Client: The target is the putative ribosomal protein YlxQ from Erysipelotrichales, possibly one domain of it: MSNFLNTLGLASRARKIVTGETLINKIRSNEVHFVIIATDASDNTKKKLTDKCTSYNVDYIITSNIDELSKAVGKNNRVALGIQDAGFAKNLKEKIGG

The starting binder is a nanobody, numbered sequentially along its chain: QVQLQESGGGLVQAGGSLRLSCAASGYTDGIYYIGWYRQAPGKEREFVAAIRFTTRTEYADSVKGRFTISRDNAKNTVYLQMNSLKPEDTAVYYCAAGVVTSGPEWYWGQGTQVTVSS

In silico complex, binder last:
């Protein structure tokens, strides 16, 4: 998990993370290659994001938590992160489970 | 904990089709991998097909073009559509799930028998 969170930090410093209110729109426009959803996000947020990811064929995972994800990207209260770079997305997926 | 239940196995003639189901229950949020493996008598368990995350599918060479894996997220169910079945496809088929909690964990179903007669 620490290598995963470190890679999130690298992606954030490279400005390859989308979060907040624009995330859904970026998923719709195929600008997001992977979505990470915090385990402690609300059920409504999880359903909304997983439905959108499924509809637009964007890979996702529910893992970590709001505090860890937020700290990894230097933000507050981030329930979900979108990865805007294919290379970072591939790297993150490999760090979860190959 | 994740529990996996396979269904849909049975006896079918060569050239026929079967659809296997793998239903996941329990803590399903962290599932990032669901796959199918099979084991024929006297052989090692071998990979058949898997779906990773939302969209990424993988197939063993021996089943490409004949088997299709798909998922229904509303039911936490993954399907294996098996077409053009051959006697060598005869095996117990197992569902497996990869789950992320504090680290990766792996869960297996009990298996379902598929028998293909000539």
């Amino acid at each position: 998990m620490s290598n995963f969170l470190n890679t999130l930090g690298l992606a954030s410093r490279a400005r390859k993370i989308v979060t907040g209110e624009t995330l859904i729109n970026k998923i719709r426009s195929n600008e997001v290659h992977f979505v990470i959803i915090a385990t402690d996000a609300s059920d409504n947020t999880k359903k909304k994001l997983t439905d959108k990811c499924t509809s637009y064929n964007v890979d996702y995972i529910i893992t970590s938590n709001i505090d860890e994800l937020s700290k990894a990207v230097g933000k507050n209260n981030r329930v979900a992160l979108g990865i805007q770079d294919a290379g970072f997305a591939k790297n993150l997926k490999e760090k979860i489970g190959g | 904990q994740v529990q996996l239940q396979e269904s849909g196995g049975g006896l079918v003639q060569a050239g026929g089709s079967l659809r296997l189901s793998c239903a996941a229950s329990g803590y399903t949020d962290g599932i990032y991998y669901i796959g199918w493996y099979r084991q024929a008598p006297g052989k090692e368990r071998e990979f058949v097909a898997a779906i990773r995350f939302t969209t990424r599918t993988e197939y063993a060479d021996s089943v490409k073009g004949r088997f299709t894996i798909s998922r229904d997220n509303a039911k936490n169910t993954v399907y294996l559509q098996m077409n053009s079945l051959k006697p060598e496809d005869t095996a117990v088929y197992y569902c497996a799930a990869g789950v992320v909690t504090s680290g990766p964990e792996w869960y297996w179903g009990q298996g379902t028998q598929v028998t293909v007669s000539s």

Where does it sit?

Consultant: Along the target's strand from Tyr60 to Thr63, the adjoining Asp59, and a hydrophobic surface around Phe34 and Ile96. All structures and binding changes here are computed, and none is confirmed by measurement.

Client: The binder's Tyr32, in CDR1, rests on the target's Ile61, Ile96 and Gly97. Its Thr55, in CDR2, touches Asn57 and hydrogen-bonds to Asp59. Good or bad for predicted binding: Tyr32→Lys + Thr55→Pro?

Consultant: Very bad. No reliable pose emerges. Lysine gives up ring packing, and proline cannot donate hydrogen bonds, so either could be responsible.

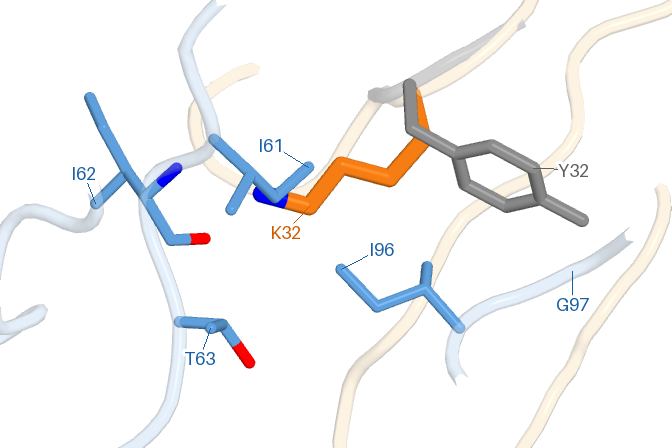
Tyr32→Lys overlaid on the earlier pose near the target's Ile61 and Ile96, with the old side chain gray, the new orange and target residues blue. Throughout, dashed lines are the polar contacts of just the one model drawn; the text counts only contacts that most of the models share.

Client: Also in CDR1, Tyr27 grazes the target's Thr39, and Gly30 its Ile61 and Ile62. Is Tyr27→Phe + Gly30→Asn + Tyr32→His expected to increase affinity?

Consultant: No; a large decrease is expected. The binder has no convincing placement, and no single mutation can be blamed.

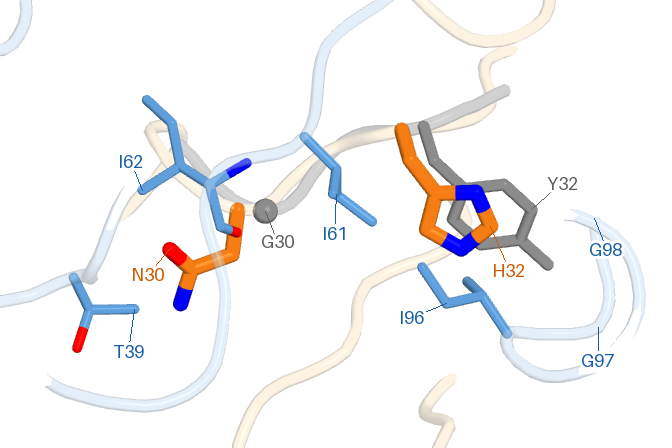
Tyr32→His and Gly30→Asn near the target's Ile61, Ile62 and Ile96.

Client: The binder's Thr54, in CDR2, hydrogen-bonds with the target's Val58, Asp59 and Tyr60. Which is predicted to bind more tightly, Tyr27→Leu + Thr54→Gln or the starting design?

Consultant: The variant, which becomes the best design so far. Leu27 makes no lasting contact, while Gln54 keeps the bonds to Asp59 and Tyr60. The binder's Gly30 gains a backbone pairing with the target's Ile62, and Val100 a hydrogen bond to Thr63. Closer seating along the strand may explain the gain, though neither mutation is isolated.

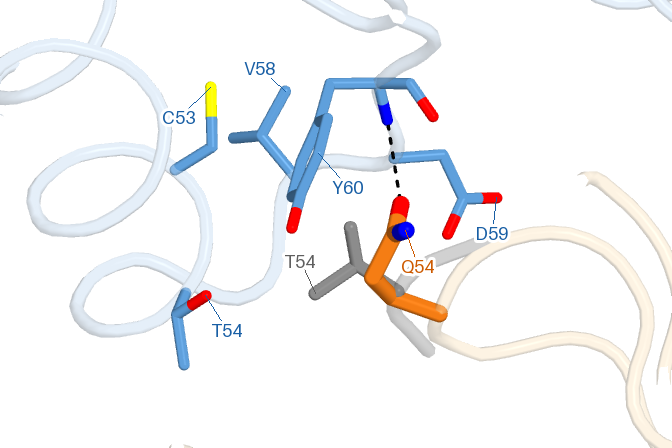
Thr54→Gln beside the target's Val58, Asp59 and Tyr60.

Client: The binder's Asp29 forms a salt bridge with the target's Lys46, Phe53 nestles against Phe34, Ile61 and Ile96, and Pro104 touches Gly97. Is Asp29→Glu + Phe53→Thr + Pro104→Val good or bad in the predictions?

Consultant: Very bad, with no dependable pose. Threonine is probably too small to cover the hydrophobic patch, but the other mutations may contribute.

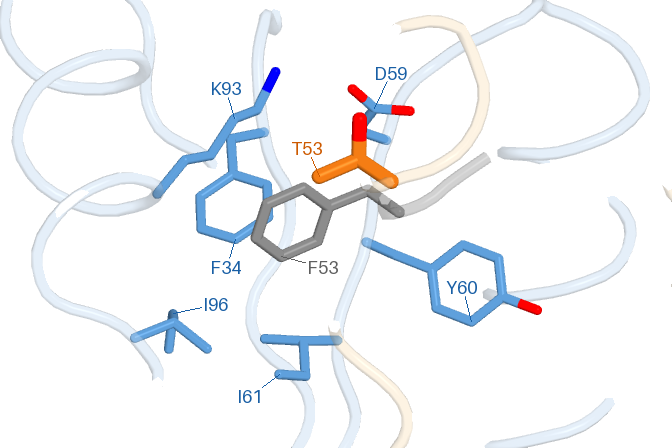
Phe53→Thr overlaid on the earlier pose by the target's Phe34, Ile61 and Ile96.

Client: Thr101, in CDR3, hydrogen-bonds through its backbone to the target's Thr63 and Ser64. Should we expect higher affinity from Thr101→Phe?

Consultant: No; a decrease is expected. Phe101 keeps those bonds and meets the target's Thr39, but the binder's Gly30 loses its pairing with Ile62, and Gln54 its bond to Tyr60. Accommodating the ring here seems to shift the other loops.

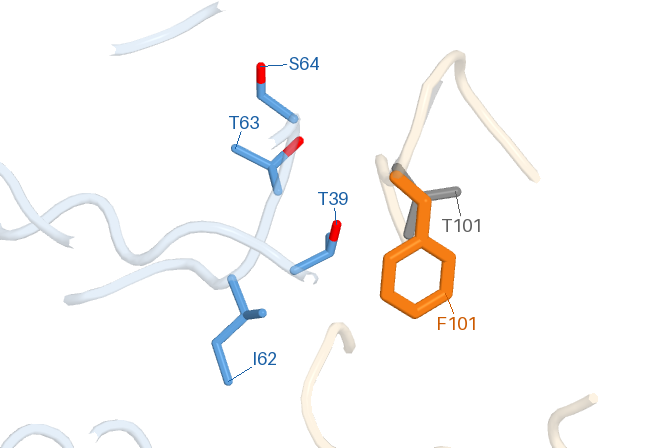
Thr101→Phe near the target's Thr39, Thr63 and Ser64.

Client: The binder's Tyr32 now lies against the target's Ile96 and Gly97. Compare Tyr32→His alone with the best design so far: which is modelled as tighter?

Consultant: The variant, so His32 is carried forward. The smaller ring still touches Ile96, and the contacts don't explain the gain. Histidine alone evidently need not cause the loss seen with Phe27 and Asn30.

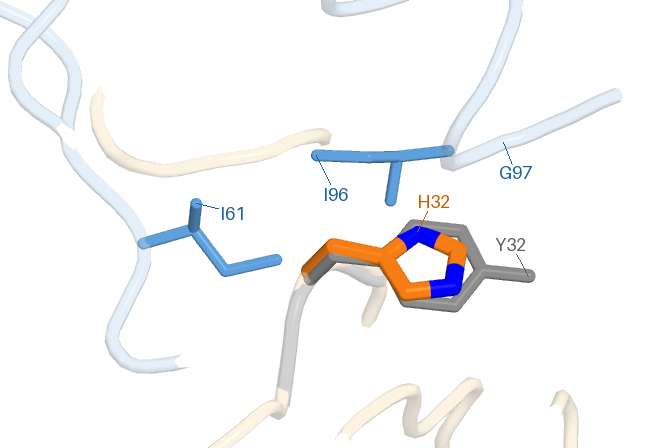
Tyr32→His beside the target's Ile61, Ile96 and Gly97.

Client: The binder's Thr55 bonds to the target's Asp59, Thr101 to Thr63 and Ser64, and Ser102 brushes Met1. Good or bad for predicted binding: Thr55→Ala + Thr101→Gly + Ser102→Leu?

Consultant: Very bad; the pose becomes uncertain. Alanine lacks a hydroxyl for Asp59 and glycine may loosen CDR3, but these effects cannot be separated.

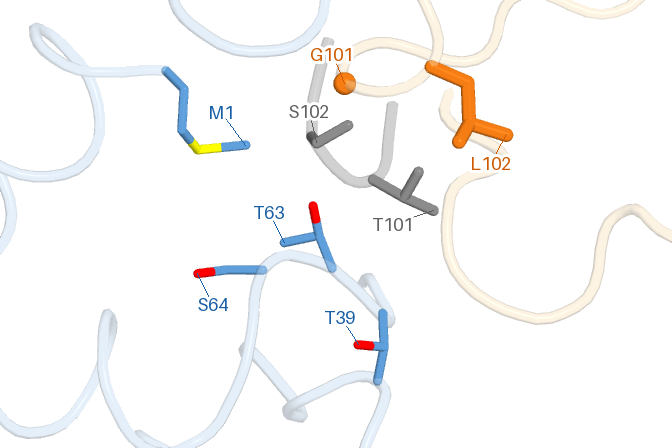
Thr101→Gly and Ser102→Leu overlaid on the earlier pose near the target's Met1, Thr63 and Ser64.

Client: With His32 in place, the binder's Thr101 touches the target's Thr39 alongside its backbone bonds. Is Thr101→Phe expected to raise affinity here?

Consultant: No; a large decrease is expected. The ring lies on Thr39, but the bonds to Thr63 and Ser64 disappear, as does the pairing of the binder's Gly30. In this setting, the extra bulk apparently pulls the binder off the strand.

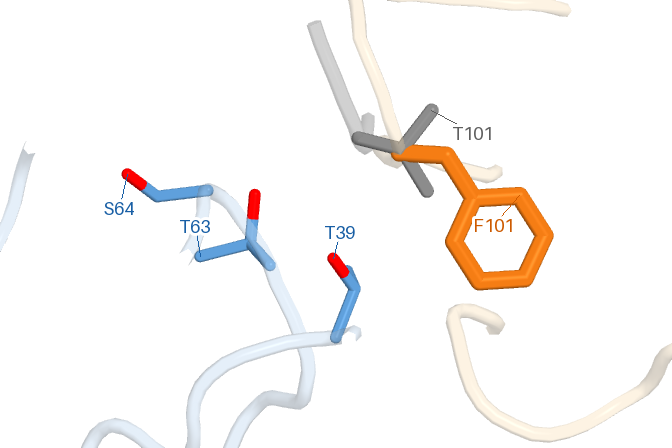
Thr101→Phe beside the target's Thr39, Thr63 and Ser64.

Client: Gly30 pairs backbone to backbone with the target's Ile62. Which has the stronger predicted binding, Gly30→Leu or the best design so far?

Consultant: The best design so far. Leucine rests on Ile62 without pairing, and the binder also loses Asp29's salt bridge and Gln54's bond to the target's Asp59. Having no side chain probably lets glycine approach the strand closely.

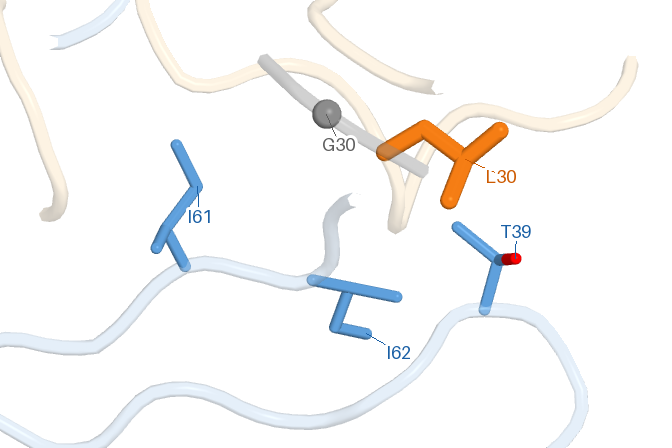
Gly30→Leu near the target's Thr39, Ile61 and Ile62.

Client: The binder's Arg52 skims the target's Asp59, Val100 bonds to Thr63 and touches Ile96, and Ser102 grazes Met1. Do the predictions rate Arg52→Glu + Val100→Leu + Ser102→Pro good or bad?

Consultant: Very bad, and no trustworthy complex forms. Glutamate might repel Asp59, or leucine and proline might distort CDR3.

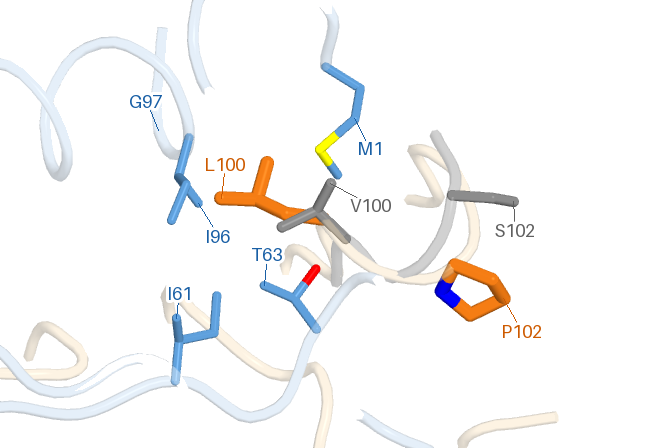
Val100→Leu and Ser102→Pro overlaid on the earlier pose near the target's Met1, Thr63 and Ile96.

Client: The binder's Asp29, Gly30 and Thr55 hold the target's Lys46, Ile62 and Asp59, respectively. Is Asp29→Leu + Gly30→Val + Thr55→Arg expected to increase affinity?

Consultant: No; a decrease is expected. Arg55 forms a salt bridge with Asp59, but Leu29 and Val30 merely lean on Ile62. The Lys46 bridge and several hydrogen bonds along the strand vanish, which likely outweighs the new charge pair.

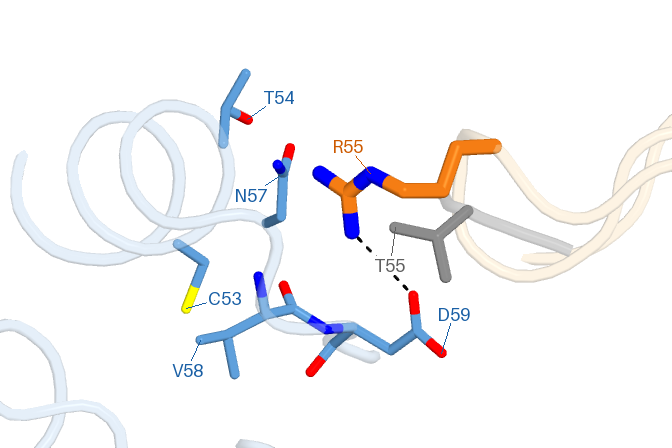
Thr55→Arg beside the target's Asn57, Val58 and Asp59.

Client: Arg56, in CDR2, has no persistent contact with the target. Which is predicted to bind more tightly, Arg56→Gln or the best design so far?

Consultant: Neither; they look equivalent, so the mutation is not kept. Gln56 only brushes the target's Asp59 and Lys93, which fits a peripheral position. The binder's Arg52 gains a bond to the Lys93 backbone without evident benefit.

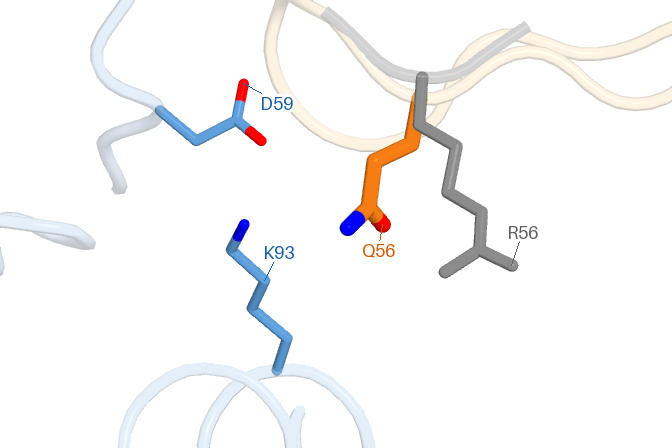
Arg56→Gln near the target's Asp59 and Lys93.

Client: The binder's Val100 still meets the target's Thr63 and Ile96, and Thr101 its Thr39, Thr63 and Ser64. Good or bad for predicted binding: Arg56→Gln + Val100→Ala + Thr101→Phe?

Consultant: Good, and all are carried forward. Ala100 makes only light contact, while Phe101 now settles against the target's Met1, Phe4, Thr63 and Ile96, away from Thr39. The binder's His32 gains contact with Gly97, and Arg52 bonds to Lys93. Alone, Gln56 is neutral and Phe101 unfavorable, so the combination matters. Plausibly, alanine frees a hydrophobic spot for the neighboring ring.

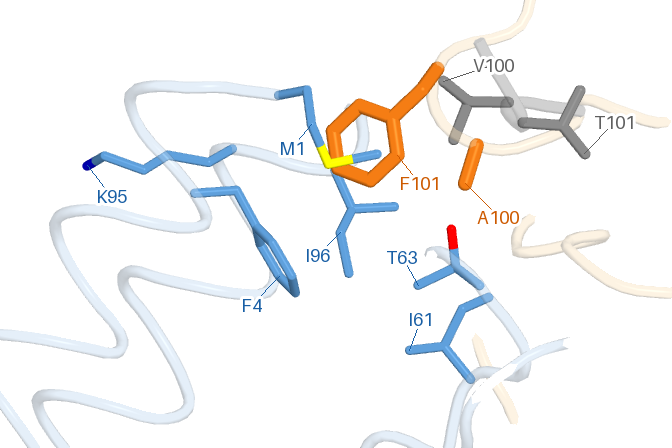
Thr101→Phe and Val100→Ala near the target's Met1, Phe4 and Ile96, with the old binder overlaid on the new pose.

Client: From those contacts, with the binder's Gly30 still paired to the target's Ile62, is Gly30→Arg + Ala100→Phe + Phe101→Trp expected to improve affinity?

Consultant: No; a large decrease is expected. Phe100 takes over the patch at the target's Met1, Phe4 and Ile96, leaving Trp101 with only glancing contact. Arg30 loses the pairing and brings positive charge near the target's Lys46. Repulsion and competition between the rings may both count.

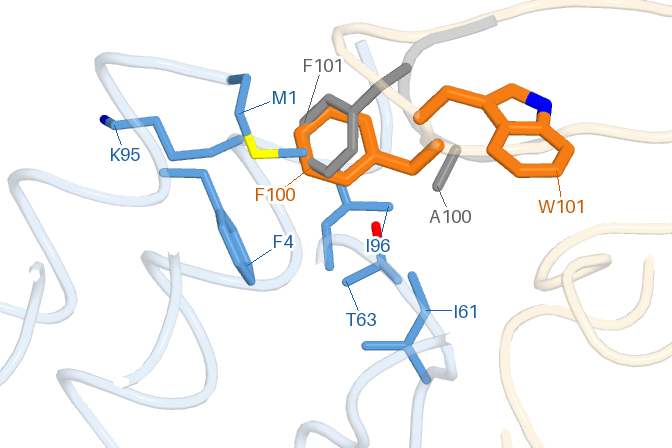
Ala100→Phe and Phe101→Trp by the target's Met1, Phe4 and Ile96.

Client: The binder's Phe53 sits among the target's Phe34, Asp59, Ile61, Lys93 and Ile96. Compare Phe53→Trp with the best design so far: which is modelled as tighter?

Consultant: The best design so far, by a wide margin. Tryptophan keeps those neighbors and adds a backbone bond to the target's Tyr60, while the binder's Gln56 and Arg71 also gain hydrogen bonds. But Gln54 loses its bonds to Asp59 and Tyr60, and Arg52 its bond to Lys93. The larger ring probably displaces CDR2.

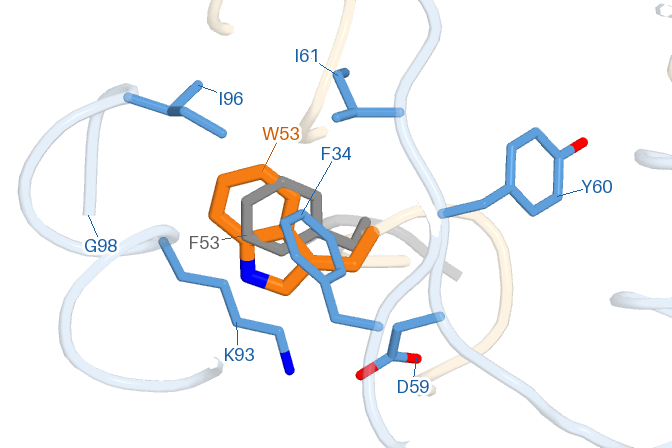
Phe53→Trp among the target's Phe34, Ile61, Lys93 and Ile96.

Client: The binder's Thr55 touches the target's Asn57 and bonds to Asp59 through both side chain and backbone. Is Thr55→Arg alone good or bad for predicted binding?

Consultant: Very bad, leaving no credible pose. Although its charge complements Asp59, long, flexible arginine likely cannot reproduce threonine's close grip.

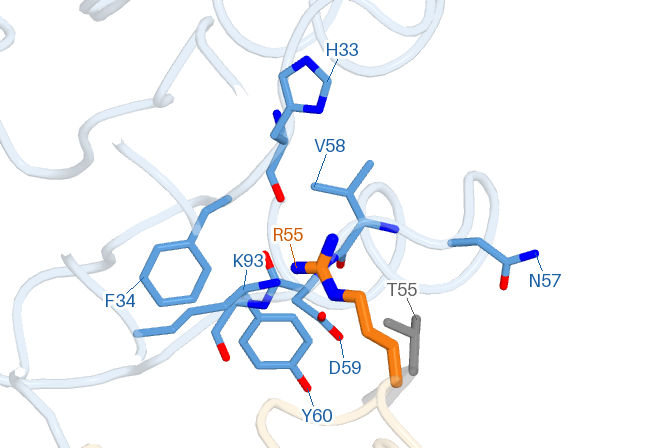
Thr55→Arg overlaid on the earlier pose near the target's Asn57 and Asp59.

Client: Which design is best overall?

Consultant: The one with Tyr27→Leu + Tyr32→His + Thr54→Gln + Arg56→Gln + Val100→Ala + Thr101→Phe. It is predicted to bind far better than the start, with a confidently modelled interface: QVQLQESGGGLVQAGGSLRLSCAASGLTDGIHYIGWYRQAPGKEREFVAAIRFQTQTEYADSVKGRFTISRDNAKNTVYLQMNSLKPEDTAVYYCAAGVAFSGPEWYWGQGTQVTVSS

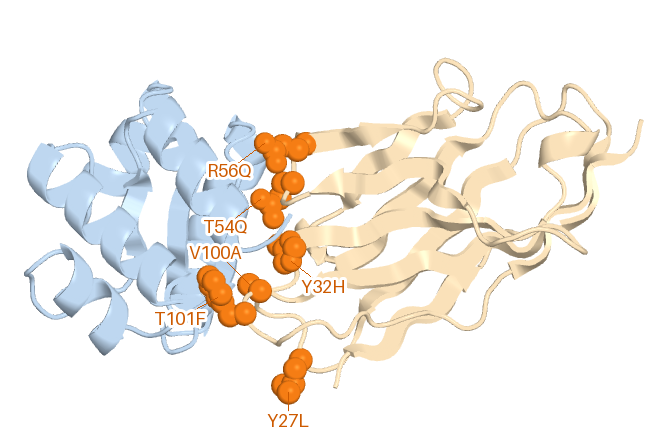
The final complex, with the target pale blue, the binder pale orange and side chains that differ from the start as orange spheres.

Client: What does this target want from a binder?

Consultant: The predictions favor close hydrogen bonding along its exposed strand. The binder's Gly30 pairs with the target's Ile62, Gln54 engages Asp59 and Tyr60, and the small, polar Thr55 holds Asp59. Acidic Asp29 complements the target's Lys46, though its contribution is never isolated.

They also favor rings of the right size on the hydrophobic surface around the target's Ile96: histidine over tyrosine at binder position 32, phenylalanine over tryptophan at 53, and phenylalanine at 101 when accompanied by Ala100 and Gln56.

They disfavor bulk at binder position 30, arginine at 55, and Phe101 beside Val100. Added packing or a new salt bridge tends not to pay when it costs the hydrogen bonds along the strand.